# Shaping a nanobody against a recombinase domain-containing protein

The target is a recombinase domain-containing protein from Hyphomicrobiales, possibly a single domain of it.

Target sequence: MAQPLPAGFVRDASGVVTKDPDQEVQDRISLVFVSFLSQRTAVRVMRALHAGNLSLPRRDRHGEVCWRRPTIPAVTDMLKNPAYAGAFVYGRKRLRPPGASGHPQKTPRPMPEWRIVVKDKYPAYVSWETFEKVQAILRDNRND

Starting nanobody (VHH, 112 residues): EVQLVESGGGLVQAGGSLRLSCVASGITLGRHALAWYRQPPGNERDWVATIHKDFIEYADSVKGRFTVSRDNAKNTLYLQMNSLEPEDTATYYCWDFRYDIWGQGTLVTVSS

The site is largely helical. Target residues L31, F33, V34 and L37, with loop residues L54 and V126, offer hydrophobic surface, alongside polar groups such as Q23, D27, S38, Q39 and T130. Numbering runs sequentially along each chain and follows no antibody scheme.

All structures and binding effects here are computed predictions, not measurements. Each design is made from, and compared with, the best one so far, called the template.

## 1. H52→K

After H52→K, how well does the nanobody bind? Far less well than before, the prediction says.

In the template, H52 of CDR2 lies against target D27 and L31 and hydrogen-bonds to the backbone of D27. The variant has no reliable modelled pose. Lysine could pair with aspartate, but its long, charged chain may fit poorly beside the leucine.

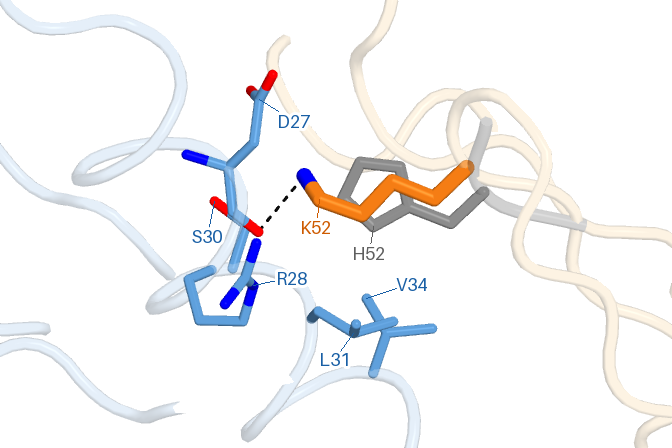
H52→K near target D27 and L31, with the old side chain gray, the new one orange and target residues blue. In every panel, a dashed line is a polar contact in that particular model; the text follows the consensus of the predictions, so the two can differ.

## 2. R31→K and F55→P

Is the design with R31→K and F55→P a worse binder than the template? Yes, it is predicted to be far worse.

R31 in CDR1 hydrogen-bonds to target Q23, while F55 in CDR2 covers target L31, A48 and L54. Proline offers less hydrophobic surface and may distort the loop, but the variant's placement is uncertain and either substitution could contribute.

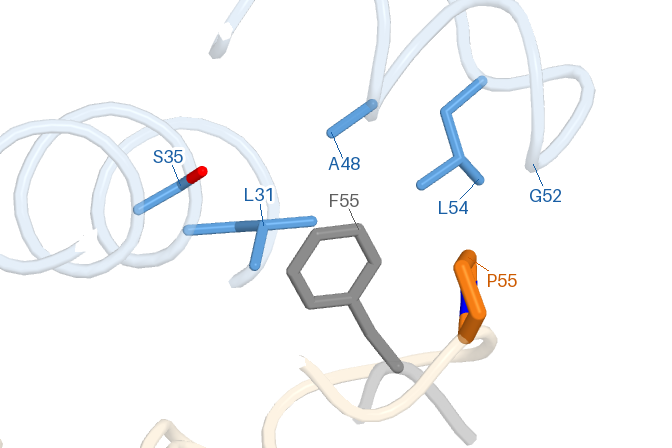
F55→P overlaid on the template's pose, near target L31, A48 and L54.

## 3. W95→F and F97→K

How does W95→F with F97→K stack up against the template? Far behind it in predicted binding.

Both CDR3 residues touch target L37, and F97 also meets target S30, F33, V34 and V126. No dependable pose emerges afterward. Burying lysine in this mostly nonpolar patch is probably costly, and the smaller ring at 95 may add to the loss.

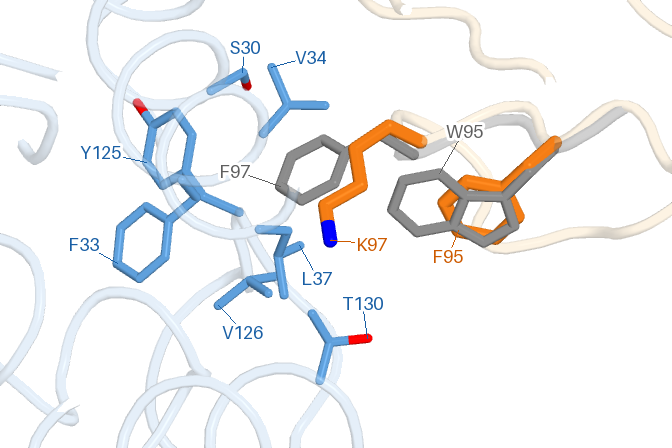
W95→F and F97→K overlaid on the template's pose, near target F33, V34 and L37.

## 4. E57→D

Is binding preserved with E57→D? Yes, it is predicted to be essentially preserved, and the template stays.

E57 in CDR2 hydrogen-bonds to target S35 and Q39. The shorter aspartate keeps only the bond to Q39, suggesting that the one to S35 adds little.

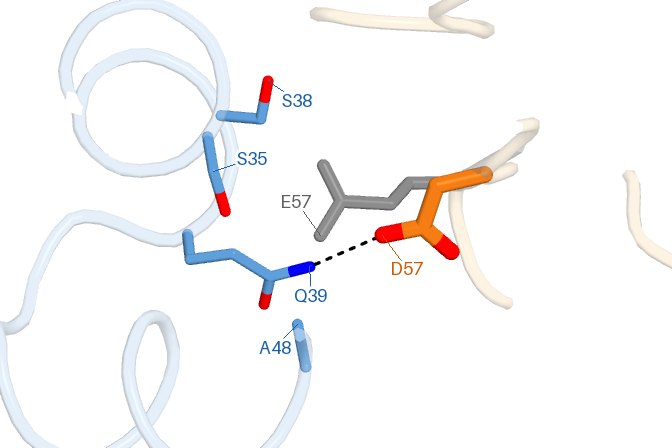
E57→D beside target S35 and Q39.

## 5. T50→E and H52→F

Is the design with T50→E and H52→F predicted to be the better binder? No, far worse.

T50 in CDR2 rests on target V34 and hydrogen-bonds to target S38, while H52 meets target D27 and L31. Both replacements are larger and may crowd the helix, though the model cannot place this variant with confidence.

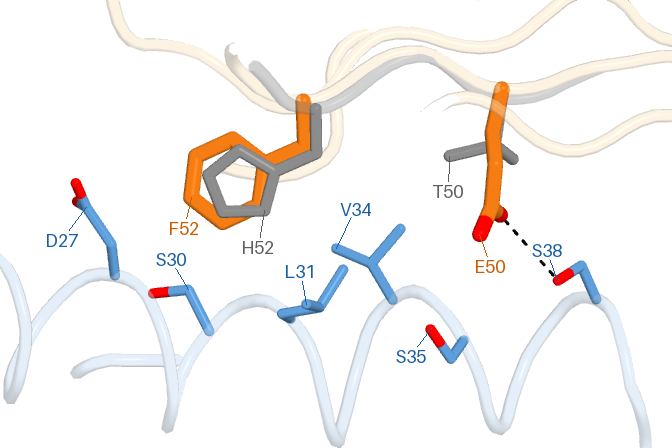
T50→E and H52→F near target D27, L31, V34 and S38.

## 6. F97→S and D100→T

After F97→S and D100→T, how well does the nanobody bind? It is expected to bind far less well.

Serine removes the ring that covers target F33 and V34. Threonine replaces a CDR3 carboxylate that hydrogen-bonds to target S127 and T130. Lost hydrophobic packing is a plausible cause, but the new contacts are unresolved and the effects cannot be separated.

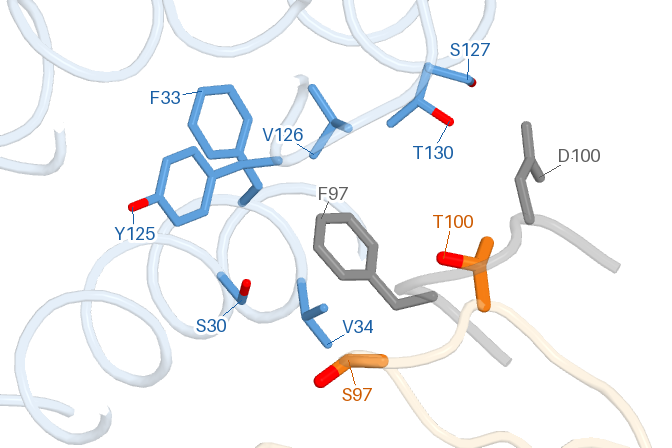
F97→S and D100→T near target F33, V34, S127 and T130.

## 7. A33→E and T50→V

Does A33→E with T50→V make a worse binder? Yes, predicted binding falls sharply.

A33 in CDR1 and T50 both lie against target V34. Glutamate may force bulk and charge into a tight space, and valine lacks the hydroxyl for bonding to target S38. No trustworthy pose is available to distinguish these explanations.

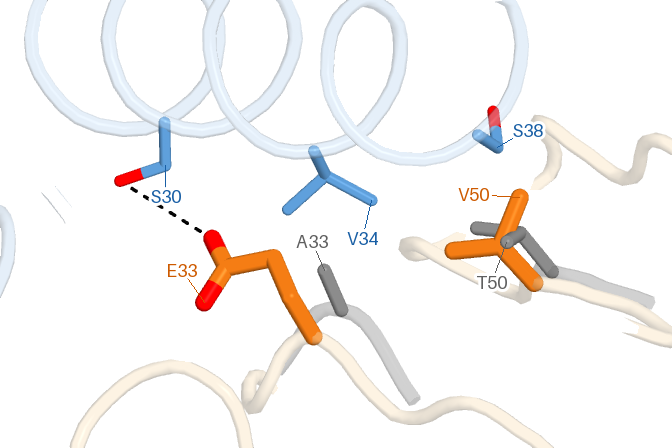
A33→E and T50→V near target S30, V34 and S38.

## 8. R31→V

How does R31→V compare with the template? It falls behind in predicted binding.

Valine's side chain cannot reproduce arginine's hydrogen bond to target Q23, and the variant's position on the target is uncertain. This part of CDR1 probably benefits from a long, polar side chain.

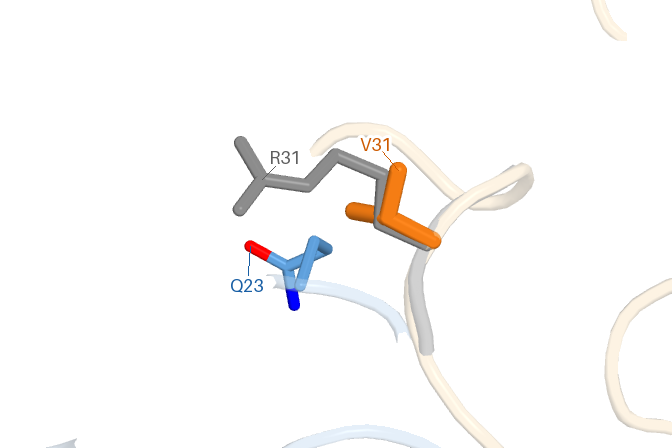
R31→V overlaid on the template's pose, near target Q23.

## 9. F55→R and D100→Y

Is binding preserved with F55→R and D100→Y? No, it is predicted to be greatly reduced.

Arginine brings charge where F55 covers target L31, A48 and L54, and tyrosine brings bulk where D100 bonds to target S127 and T130. Either could disrupt the fit, and the modelling settles on no clear arrangement.

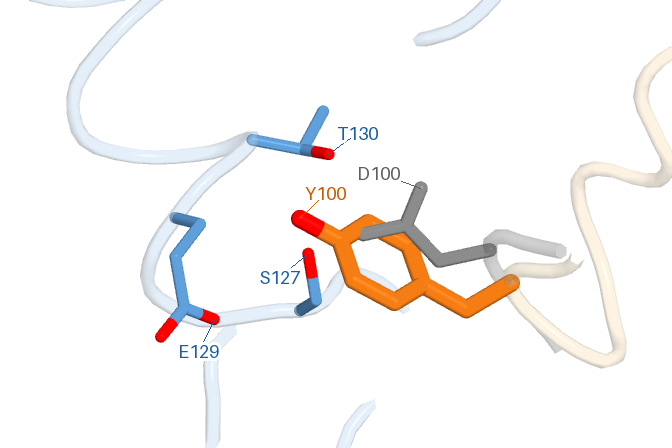
D100→Y overlaid on the template's pose, near target S127, E129 and T130.

## 10. K53→G and E57→M

Is the design with K53→G and E57→M predicted to be the better binder? Yes, and it becomes the template.

In CDR2, glycine gives up K53's salt bridge to target D27 and makes no steady contact. Methionine trades hydrogen bonds to target S35 and Q39 for packing against S35. Framework residue W47 and CDR2's T50 also lose their hydrogen bonds to target S38.

These losses do not explain the gain. Methionine may be easier to bury than glutamate, or glycine may relax the loop, but neither can be credited alone.

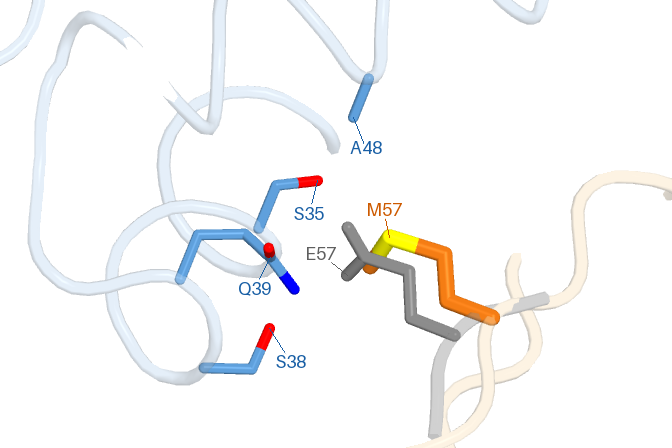
E57→M near target S35, S38 and Q39.

## 11. F97→N

After F97→N, how well does the nanobody bind? Far less well than the new template, by prediction.

A polar amide replaces the ring lying against target F33, V34, L37 and V126, leaving no convincing pose. This lone substitution suggests that position 97 needs a nonpolar side chain.

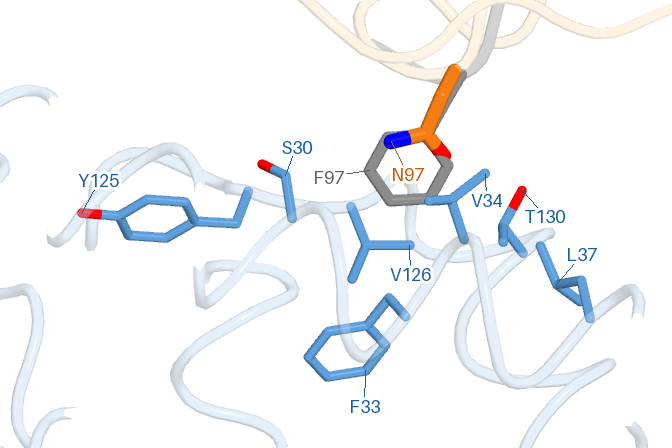
F97→N overlaid on the template's pose, near target F33, V34, L37 and V126.

## 12. F97→V

Is the F97→V design a worse binder? No, it is predicted to be equivalent, and the template keeps F97.

Valine reaches only target S30 and V34, and neighbouring contacts shift. Binder H32 gains a hydrogen bond to target D27, binder H52 loses its bond to that residue's backbone, and binder A33 switches from target V34 to L31. An aromatic ring appears dispensable, perhaps helped by this rearrangement.

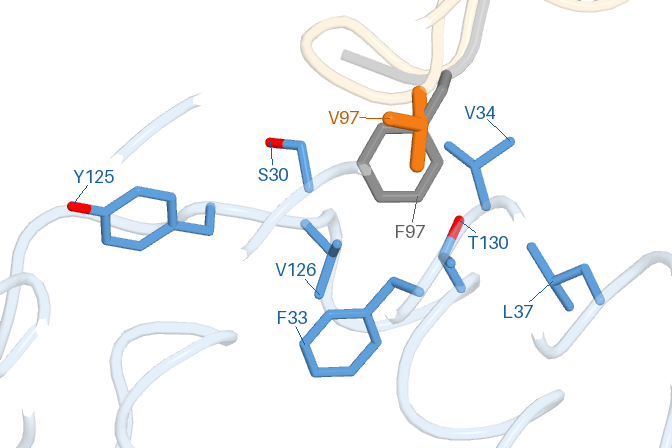
F97→V near target S30, F33 and V34.

## 13. H52→A

How does H52→A stack up against the template? It comes out ahead in predicted binding and is carried forward.

Alanine keeps the contact with target L31 but gives up those with D27 and S30. Binder R31 now forms a salt bridge with target D27 and rests against Q23, while binder F55 reaches target G52. A small residue may let its neighbours settle better, which would also fit the poor showing of lysine here.

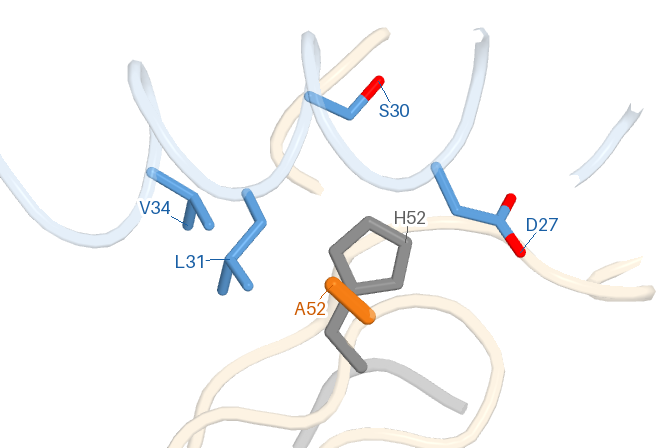
H52→A near target D27, S30 and L31.

## 14. R31→T

Is binding preserved with R31→T? No, it is predicted to be reduced.

Threonine hydrogen-bonds to target D27, replacing arginine's salt bridge there and its packing against target Q23. Binder F97 also loses touch with target T130. As with valine, a short, neutral side chain seems a poor substitute for arginine's reach and charge.

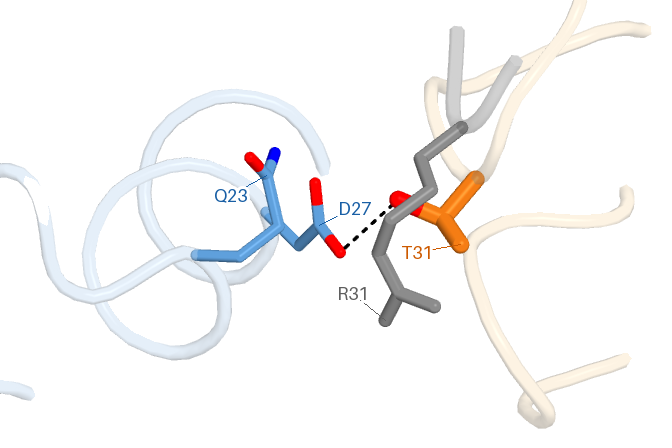
R31→T beside target Q23 and D27.

## 15. D100→N

Is D100→N predicted to give the better binder? No, a comparable one, so D100 stays.

In this template, D100 hydrogen-bonds to target T130 and forms a salt bridge with target K133. Asparagine instead bonds to target E129. With both charges nearby, this edge of the site seems to accept either an acid or an amide.

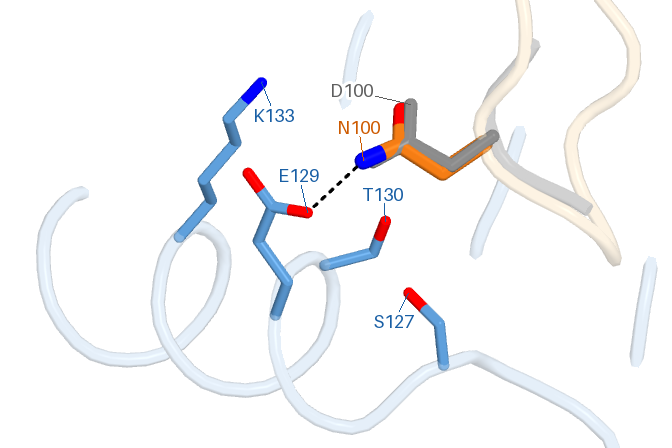
D100→N near target E129, T130 and K133.

## 16. F97→L

After F97→L, how well does the nanobody bind? It is predicted to bind better, and this design becomes the template.

Leucine retains target S30, F33, V34 and V126 but lets go of L37 and T130. Binder A33 gains contact with target S30 and binder D100 with target S127, while binder F55 leaves target G52. Leucine may fill the patch more fully than valine and more comfortably than a rigid ring.

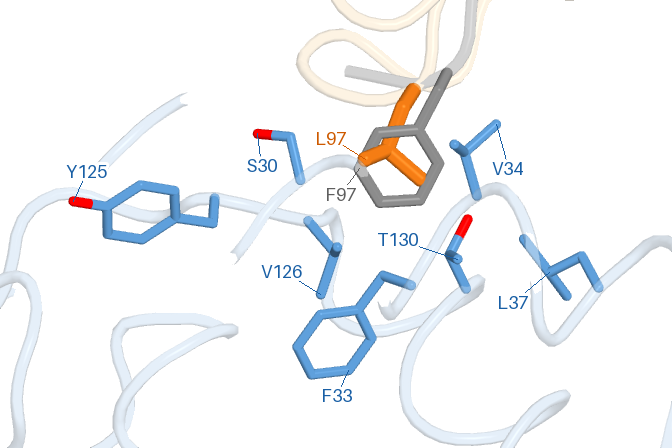
F97→L near target S30, F33, V34 and V126.

## 17. A33→V

Does A33→V make a worse binder than the template? Yes, far worse in the prediction.

Valine touches target S30 and V34 just as alanine does. However, binder R31 loses its packing against target D27, and binder L97 loses target F33. The added methyl groups may prop the surfaces apart.

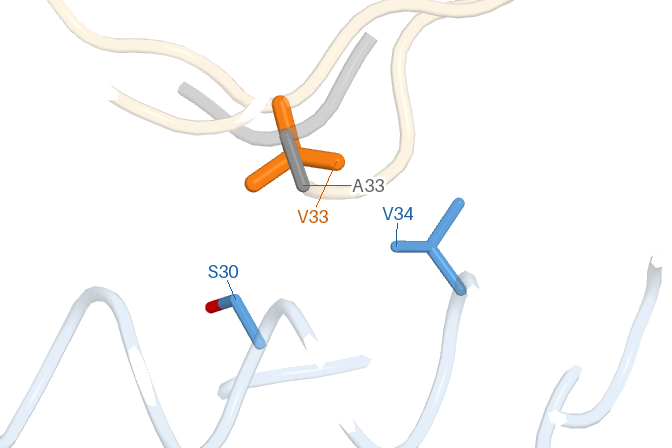
A33→V beside target S30 and V34.

## The resulting nanobody

Design 16 is the best overall. It carries H52→A, K53→G, E57→M and F97→L, has a confidently modelled interface, and is predicted to bind far better than the starting nanobody.

Final sequence: EVQLVESGGGLVQAGGSLRLSCVASGITLGRHALAWYRQPPGNERDWVATIAGDFIMYADSVKGRFTVSRDNAKNTLYLQMNSLEPEDTATYYCWDLRYDIWGQGTLVTVSS

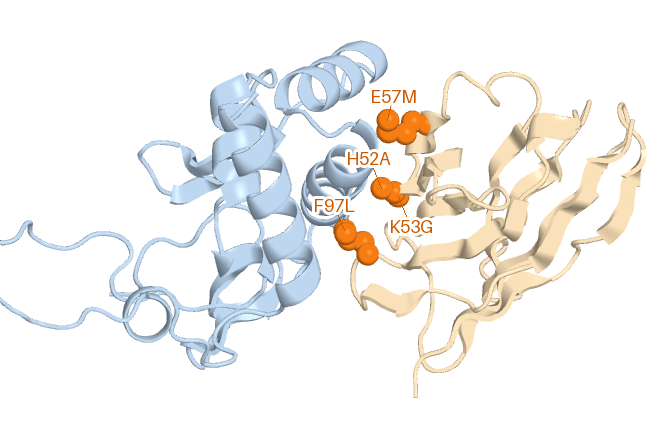
The final complex, with the target pale blue, the binder pale orange and side chains that differ from the start as orange spheres.

## What this target wants

The predictions favor closely fitted nonpolar side chains along the target helix. Leucine does best at binder position 97, against target F33, V34 and V126, with phenylalanine and valine tolerated. Alanine is favored at binder positions 33 and 52, and arginine at 31, where it reaches target Q23 and D27. Position 100 accepts aspartate or asparagine, while G53 and M57 are supported only as a pair.

Binder W47, T50, F55 and W95 complete the packing. Their individual importance is uncertain, since W47 is never changed and the others change only alongside a second substitution.

The predictions argue against polar residues at 97, added bulk at 33, a long charged chain at 52 and short neutral residues at 31. On this surface, they appear to favor good fit over keeping every hydrogen bond.